Biochemist: The target is a Rid family hydrolase from Streptomyces, possibly just one domain, and the binder is an antibody Fv.

Target: MAADRRRPAGTHAPPVTVRGWDLPACRRGDLAGQVAQALRNAAVGLAGAGASFADVLRLTFYVTQWSPEKIGDFMAGVEAVAEEIGLGIPMPPASLIGVDCLFEPDVLVEVEATAMVD

Starting Fv: VH: QVQLVQSGAEVKKPGSSVKVSCKASGGTFGYLAISWVRQAPGQGLEWMGGINRLFGIINYAQKFQGRVTITADESTSTAYMELSSLRSEDTAVYYCAREGLSEYDGRLRNTLGLAIWGQGTTVTVSS VL: QSALTQPASVSASPGQSITISCTGTSSDVRYLLFVSWYQQHPGKAPKLLIFDVNKRPSGVSHRFSGSKSGNTASLTISGLQAEDEADYYCSSSSVFYPEVFGTGTKVTVL

Here is the predicted structure of the unmutated complex.
Amino acid sequence: MAADRRRPAGTHAPPVTVRGWDLPACRRGDLAGQVAQALRNAAVGLAGAGASFADVLRLTFYVTQWSPEKIGDFMAGVEAVAEEIGLGIPMPPASLIGVDCLFEPDVLVEVEATAMVD
Amino acid sequence: QVQLVQSGAEVKKPGSSVKVSCKASGGTFGYLAISWVRQAPGQGLEWMGGINRLFGIINYAQKFQGRVTITADESTSTAYMELSSLRSEDTAVYYCAREGLSEYDGRLRNTLGLAIWGQGTTVTVSS
Amino acid sequence: QSALTQPASVSASPGQSITISCTGTSSDVRYLLFVSWYQQHPGKAPKLLIFDVNKRPSGVSHRFSGSKSGNTASLTISGLQAEDEADYYCSSSSVFYPEVFGTGTKVTVL
Repeated sequence: MAADRRRPAGTHAPPVTVRGWDLPACRRGDLAGQVAQALRNAAVGLAGAGASFADVLRLTFYVTQWSPEKIGDFMAGVEAVAEEIGLGIPMPPASLIGVDCLFEPDVLVEVEATAMVD
Repeated sequence: QVQLVQSGAEVKKPGSSVKVSCKASGGTFGYLAISWVRQAPGQGLEWMGGINRLFGIINYAQKFQGRVTITADESTSTAYMELSSLRSEDTAVYYCAREGLSEYDGRLRNTLGLAIWGQGTTVTVSS
Repeated sequence: QSALTQPASVSASPGQSITISCTGTSSDVRYLLFVSWYQQHPGKAPKLLIFDVNKRPSGVSHRFSGSKSGNTASLTISGLQAEDEADYYCSSSSVFYPEVFGTGTKVTVL
């Protein structure tokens, strides 16, 4: 009976966190468009780290000047891009956090994705 | 254009269960929320529950909690509503309906309203 | 009892305008955040006329308009036509709580 093959400590890469936002903000005032593009940009960052949205364990969205009226626009952005970027069903555990502003006034949303790379 | 096609009419006895299906035709469901709404003869619309598969959200109306189960099969683009412990008061037309995406003022919006409706499934509960 | 109350019926002659109210209780004013309106002809599934208070889906006549003030949403049908004779329902929804339909209004074209 072969013993289990022990992996050396540290054989898994540490978790990767990437961020995405829409710059330059040619979608000024368009939350749905910026959400979609922020997620696309996060997908590019994941790919650069050898990961994809299939590897994502957690999402965080920072949305400026959040109010309940914006939920439809936010959802539309995610729904429009989900298949393109390979977002799972259901999507990973996610938080939406309202903030006053992001680093640039025309940026309405920033997405943060944490993935486990093997 | 996408249409929602529901399973056919059913006649059921009290105490049994019914499972109604709702399949996208002419396209796919997409990732938009699906609701089940019923209408008893001569009565208004009554929301039973809904599912948003992408966001992992399932809600049931309090009146039906414990008797209704809403599910979806991603591989077939089909949603299901099962209602158990049927009573004569459950005689109604059962609709599935889906949210929409609409452009308004150049911006894409989730309607949060039910943009596409199935044809309805008549369920008759009688002894 | 429904949290959204509508008049049971409204009637008017062709060419006139009518307004259908949809009123929440004072404790439920937040339910009017995402108001939709539906038209239902006998034997047919409902049709979405208005979403997000005042927005028309593609293909819906500009004769239909929506508004909100306080805890009351309103649907206005201008230039009333015979085919507008139907039942009308308001609804309020949020991704985080159950949807609710109004009590319904029968519109009769005289």

Where is the site?

Structural biologist: It spans a largely helical stretch from Pro68 to Glu83, the Leu87 to Met91 loop, and a patch around Asp30. All structures and binding effects here are computed, not measured. Binder residues are marked HC or LC, for heavy or light chain, and numbered sequentially along each; unmarked ones are the target's.

Biochemist: The first step is HC Leu112→Phe in CDR-H3, where leucine rests on Met75. Is that a gain or a loss against the start?

Structural biologist: A predicted gain, so it becomes the incumbent, the best design so far. Phenylalanine keeps Met75 and adds Ile71 and Gly72. Its flat ring probably suits the helix surface that glycine leaves exposed.

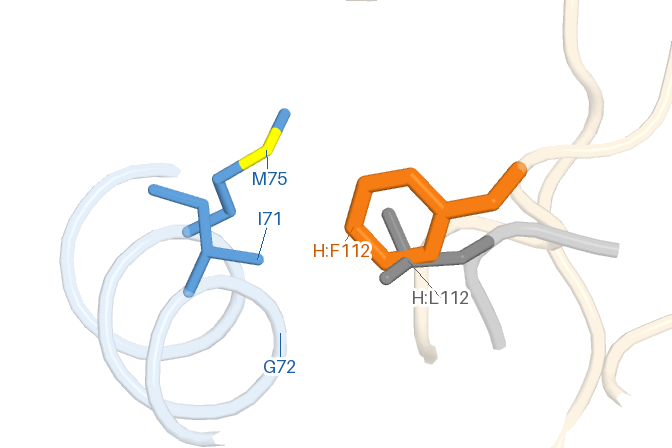
HC Leu112→Phe beside Ile71, Gly72 and Met75, with the old side chain gray, the new one orange and target residues blue. In every panel, a dashed line is a polar contact in that particular model; a bond that most other predictions lack is treated as absent in the text.

Biochemist: Take HC Tyr31→Val + HC Arg53→Tyr. In CDR-H1, the tyrosine covers Val78, Glu79, Ala82, Gly88 and Ile89 and hydrogen-bonds to the Leu87 and Gly88 backbone. The CDR-H2 arginine grazes Ile89 through Met91. Would the Fv hold more firmly?

Structural biologist: No, far less firmly in the prediction, with no reliable placement on the target. Valine lacks tyrosine's reach and hydroxyl, though either mutation could be responsible.

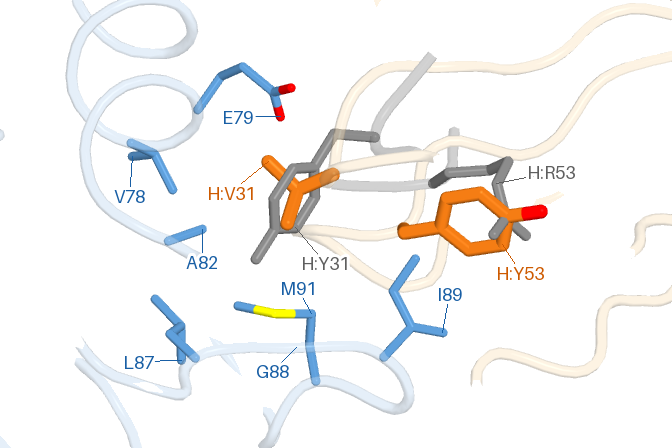
HC Tyr31→Val + HC Arg53→Tyr near Glu79, Ala82, Ile89 and Met91.

Biochemist: LC Phe96→Val alters a CDR-L3 residue with no consistent target contact. Describe its binding relative to the incumbent.

Structural biologist: It is predicted to be weaker. Valine makes no steady contact either, and HC Tyr31 stops packing against Gly88. The effect may be indirect.

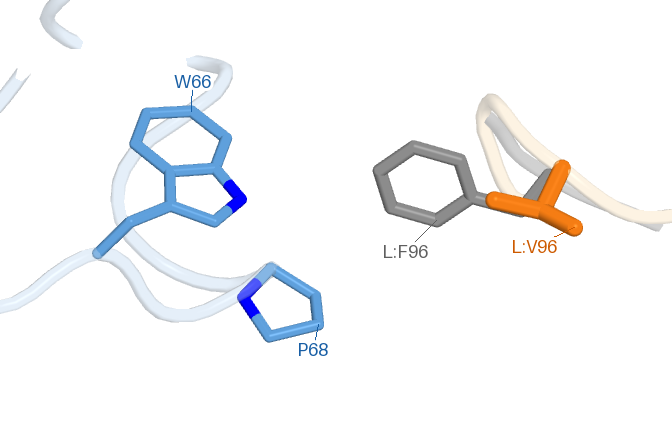
LC Phe96→Val with Trp66 and Pro68.

Biochemist: Does binding rise after HC Tyr31→Val + LC Phe34→Leu? That tyrosine bridges helix and loop, and the CDR-L1 phenylalanine lies against Ile71.

Structural biologist: No, computed binding falls steeply, and no dependable pose emerges. Both pairs containing HC Val31 fare badly, which casts suspicion on it without isolating it.

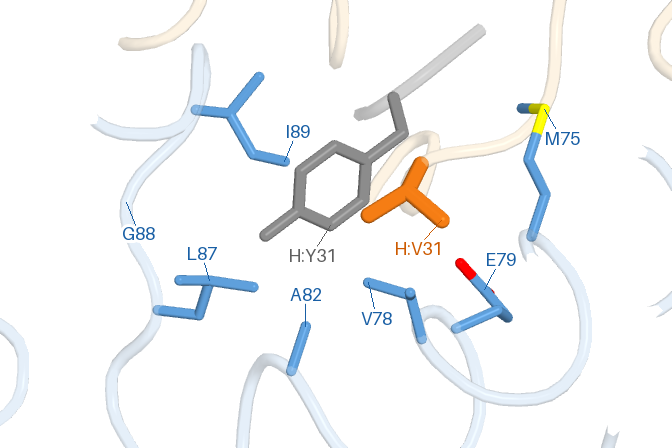
HC Tyr31→Val near Val78, Glu79, Ala82 and Ile89.

Biochemist: Now LC Leu33→Tyr + LC Phe96→Tyr. The CDR-L1 leucine meets Pro68 and Glu69; the phenylalanine has no steady partner. Gain or loss?

Structural biologist: A large predicted loss. LC Tyr33 touches the same residues and LC Tyr96 gains no lasting contact, so the contacts leave this unexplained.

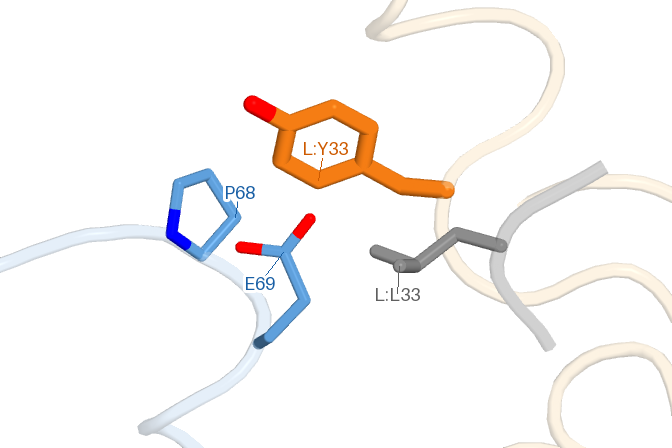
LC Leu33→Tyr beside Pro68 and Glu69.

Biochemist: Would LC Phe96→Met, at that same unengaged position, give a firmer hold?

Structural biologist: No, a looser one is expected. Methionine is flexible and hydrophobic but finds no stable partner. Perhaps this position influences the loop's shape.

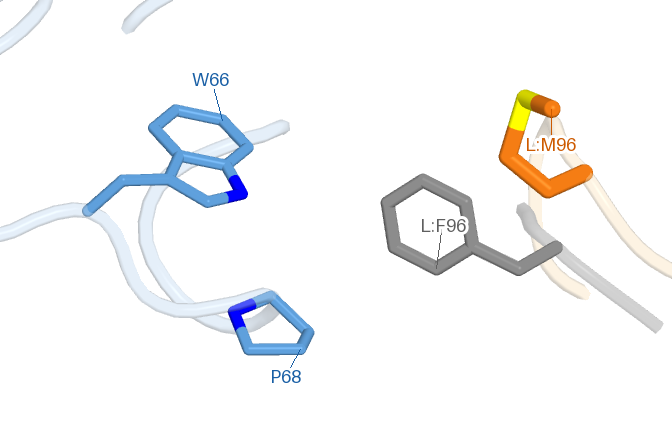
LC Phe96→Met with Trp66 and Pro68.

Biochemist: In HC Gly30→Val + HC Phe55→Lys, the CDR-H1 glycine skims Ile89, while the CDR-H2 phenylalanine nestles against Met91, Ala94 and Leu96. How does the variant compare?

Structural biologist: It is modelled to bind far more weakly, with its position uncertain. Lysine would bring charge into a hydrophobic patch, and valine may strain a backbone suited to glycine; either could matter.

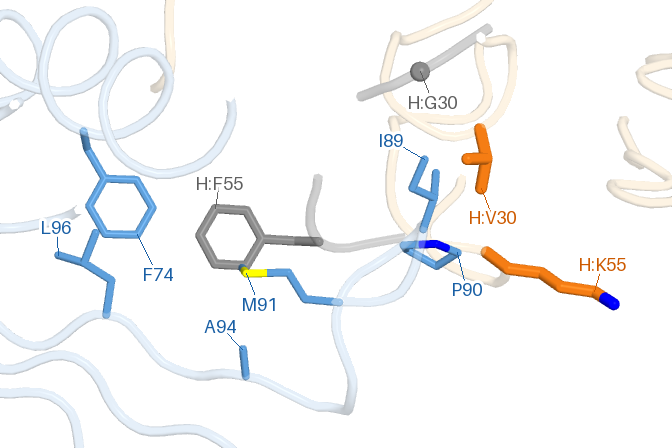
HC Gly30→Val + HC Phe55→Lys, laid onto the earlier design's pose, near Ile89, Met91, Ala94 and Leu96.

Biochemist: LC Val95 in CDR-L3 packs against Ile71. Does binding rise with LC Val95→Thr?

Structural biologist: No, it falls in the prediction. Threonine only brushes Ile71 and Met75, while HC Tyr31 loses Val78 and HC Leu54 loses Phe74. The shape is similar, so a hydroxyl replacing a methyl probably suits these nonpolar neighbours poorly.

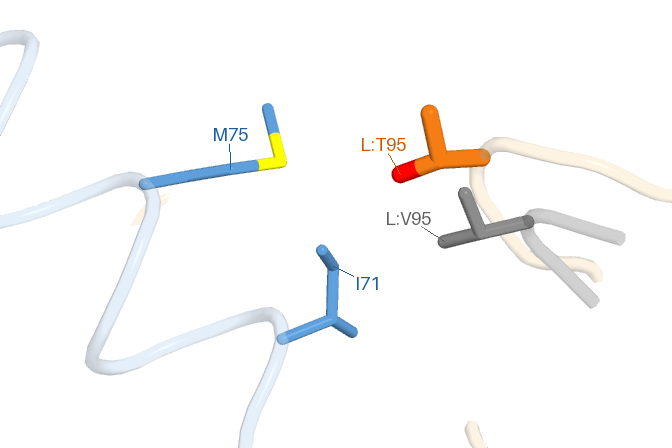
LC Val95→Thr beside Ile71 and Met75.

Biochemist: Consider HC Arg107→Ser + LC Phe96→Leu. The CDR-H3 arginine forms a salt bridge with Asp30 and leans on Ala32; the phenylalanine has no regular contact. Which way does it go?

Structural biologist: Toward a heavy predicted loss. Neither new residue engages the target consistently. Short, neutral serine cannot replace the salt bridge, but the LC mutation may also contribute.

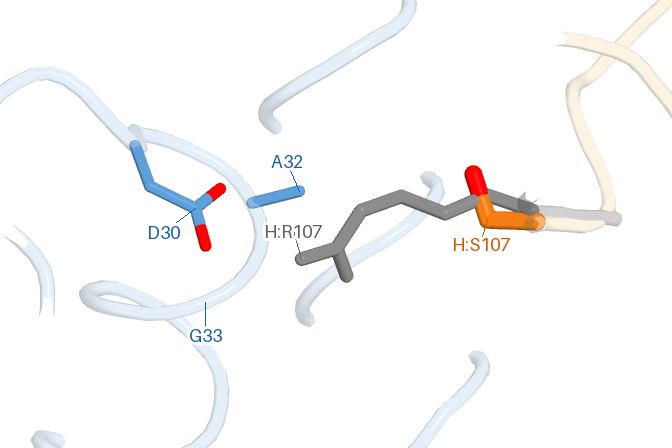
HC Arg107→Ser near Asp30, Ala32 and Gly33.

Biochemist: What about HC Leu32→Gln + HC Phe55→Tyr? The CDR-H1 leucine hardly reaches Glu79, and the phenylalanine sits on Met91, Ala94 and Leu96. Would the hold be firmer?

Structural biologist: Yes, it is predicted to be, and this becomes the incumbent. Glutamine still only grazes Glu79. HC Tyr55 packs against Met75, Val78, Glu79 and Met91 and hydrogen-bonds to Glu79. LC Phe96 now meets Ile71, although HC Tyr31 loses Val78 and its backbone hydrogen bonds. A ring that also offers a hydroxyl to the carboxylate plausibly helps, but the two mutations share the credit.

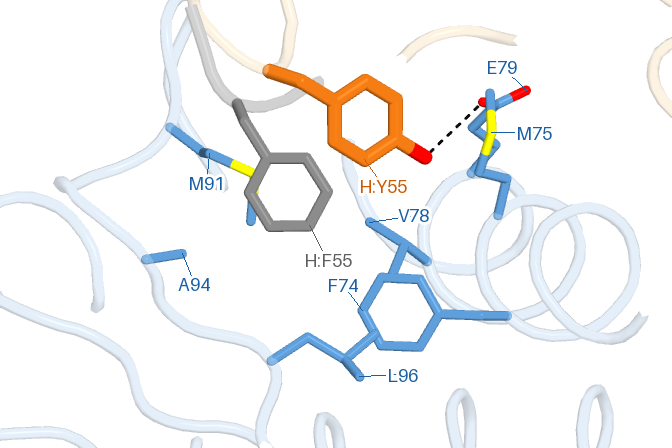
HC Phe55→Tyr among Met75, Val78, Glu79 and Met91.

Biochemist: With HC Asn52→Tyr + LC Phe96→Gly, the CDR-H2 asparagine barely reaches Met75, and the phenylalanine now rests on Ile71. Describe the binding against the new incumbent.

Structural biologist: It is modelled as tighter, so both mutations carry forward. HC Tyr52 packs against Met75, while glycine gives up Ile71. Aromatic rings pair well with methionine, which may explain it. Glycine could be adding useful flexibility or merely be tolerated.

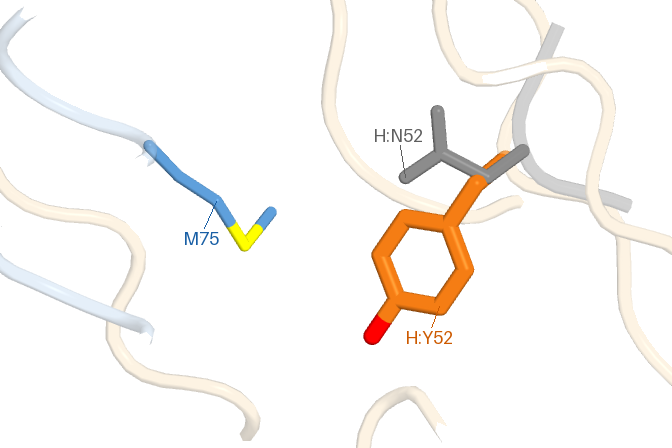
HC Asn52→Tyr beside Met75.

Biochemist: Does binding rise after HC Leu54→Ile + HC Phe112→Ser? The CDR-H2 leucine makes a backbone hydrogen bond with Met91, and the phenylalanine covers Ile71, Gly72 and Met75.

Structural biologist: No, predicted binding drops sharply. Isoleucine keeps that bond and adds packing on Met91, but serine has no steady contact. HC Arg107 also loses Asp30 and Ala32, and new contacts elsewhere with Ala76 and Glu83 apparently cannot compensate. Removing the ring is the likelier cause.

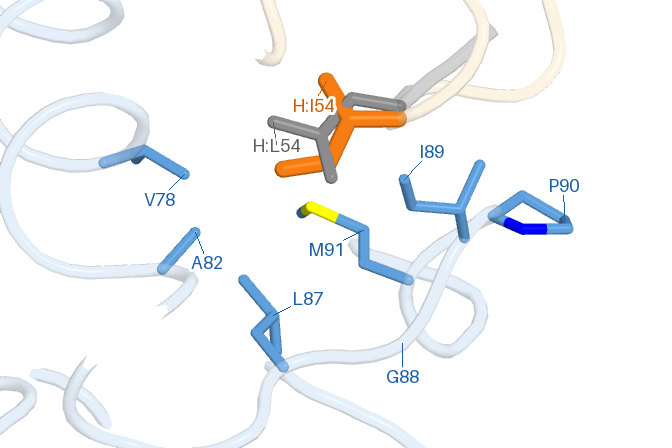
HC Leu54→Ile near Val78, Ala82 and Met91.

Biochemist: For HC Tyr31→Gln + LC Leu33→Asn, the tyrosine lies on Glu79, Ala82 and Ile89, and the leucine on Pro68 and Glu69. Gain or loss?

Structural biologist: A large computed loss, with no trustworthy pose. Both mutations put polar amides in place of packing side chains, probably a poor trade beside Ile89 or Pro68.

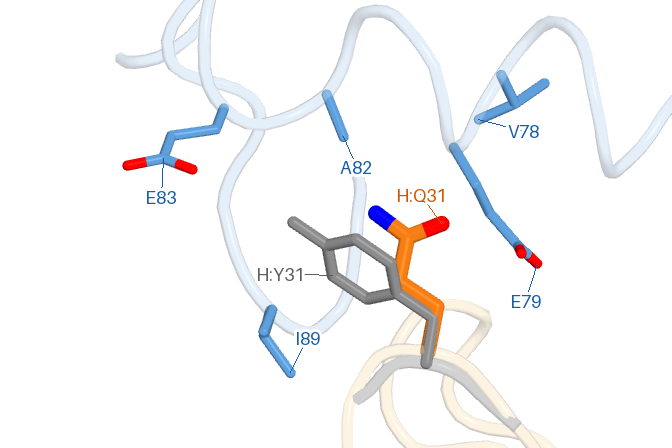
HC Tyr31→Gln, laid onto the earlier design's pose, near Glu79, Ala82 and Ile89.

Biochemist: Would HC Arg107→Asn + HC Arg109→Leu hold more firmly? These CDR-H3 arginines form salt bridges with Asp30 and Asp73 respectively; the first also touches Ala32 and lies near the like-charged Arg28.

Structural biologist: No, the predicted hold is far weaker and the placement unreliable. Losing both salt bridges probably outweighs any relief from repulsion by Arg28.

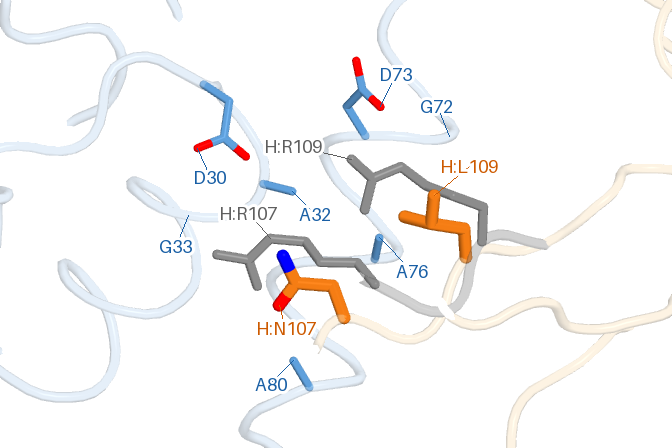
HC Arg107→Asn + HC Arg109→Leu, laid onto the earlier design's pose, near Asp30, Ala32 and Asp73.

Biochemist: Which design is best overall?

Structural biologist: The one carrying HC Leu32→Gln + HC Asn52→Tyr + HC Phe55→Tyr + HC Leu112→Phe + LC Phe96→Gly. It is predicted to bind far better than the start, with a confidently modelled interface.

Final Fv: VH: QVQLVQSGAEVKKPGSSVKVSCKASGGTFGYQAISWVRQAPGQGLEWMGGIYRLYGIINYAQKFQGRVTITADESTSTAYMELSSLRSEDTAVYYCAREGLSEYDGRLRNTFGLAIWGQGTTVTVSS VL: QSALTQPASVSASPGQSITISCTGTSSDVRYLLFVSWYQQHPGKAPKLLIFDVNKRPSGVSHRFSGSKSGNTASLTISGLQAEDEADYYCSSSSVGYPEVFGTGTKVTVL

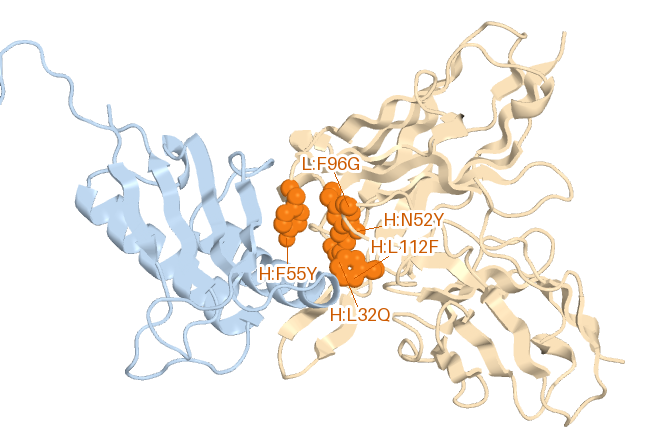
The final complex, with the target pale blue, the binder pale orange and side chains differing from the start as orange spheres.

Biochemist: So what does this target want?

Structural biologist: The predictions favor aromatic cover for its exposed hydrophobic residues: HC Phe112 across Ile71, Gly72 and Met75, HC Tyr52 on Met75, and HC Tyr31 between Ala82 and Ile89. HC Tyr55 combines methionine packing with a hydrogen bond to Glu79, while the HC Leu54 backbone pairs with Met91. Nonpolar LC Leu33 meets Pro68, and LC Phe34 and LC Val95 meet Ile71. Asp30 and Asp73 suit the long, positive side chains of HC Arg107 and HC Arg109.

They disfavor variants that shrink the rings at HC 31 or 112, put lysine at HC 55 or threonine at LC 95, or remove those arginines, though much of that evidence comes from paired mutations. LC 96 needs care too, since mutations there can weaken predicted binding even without a steady target contact.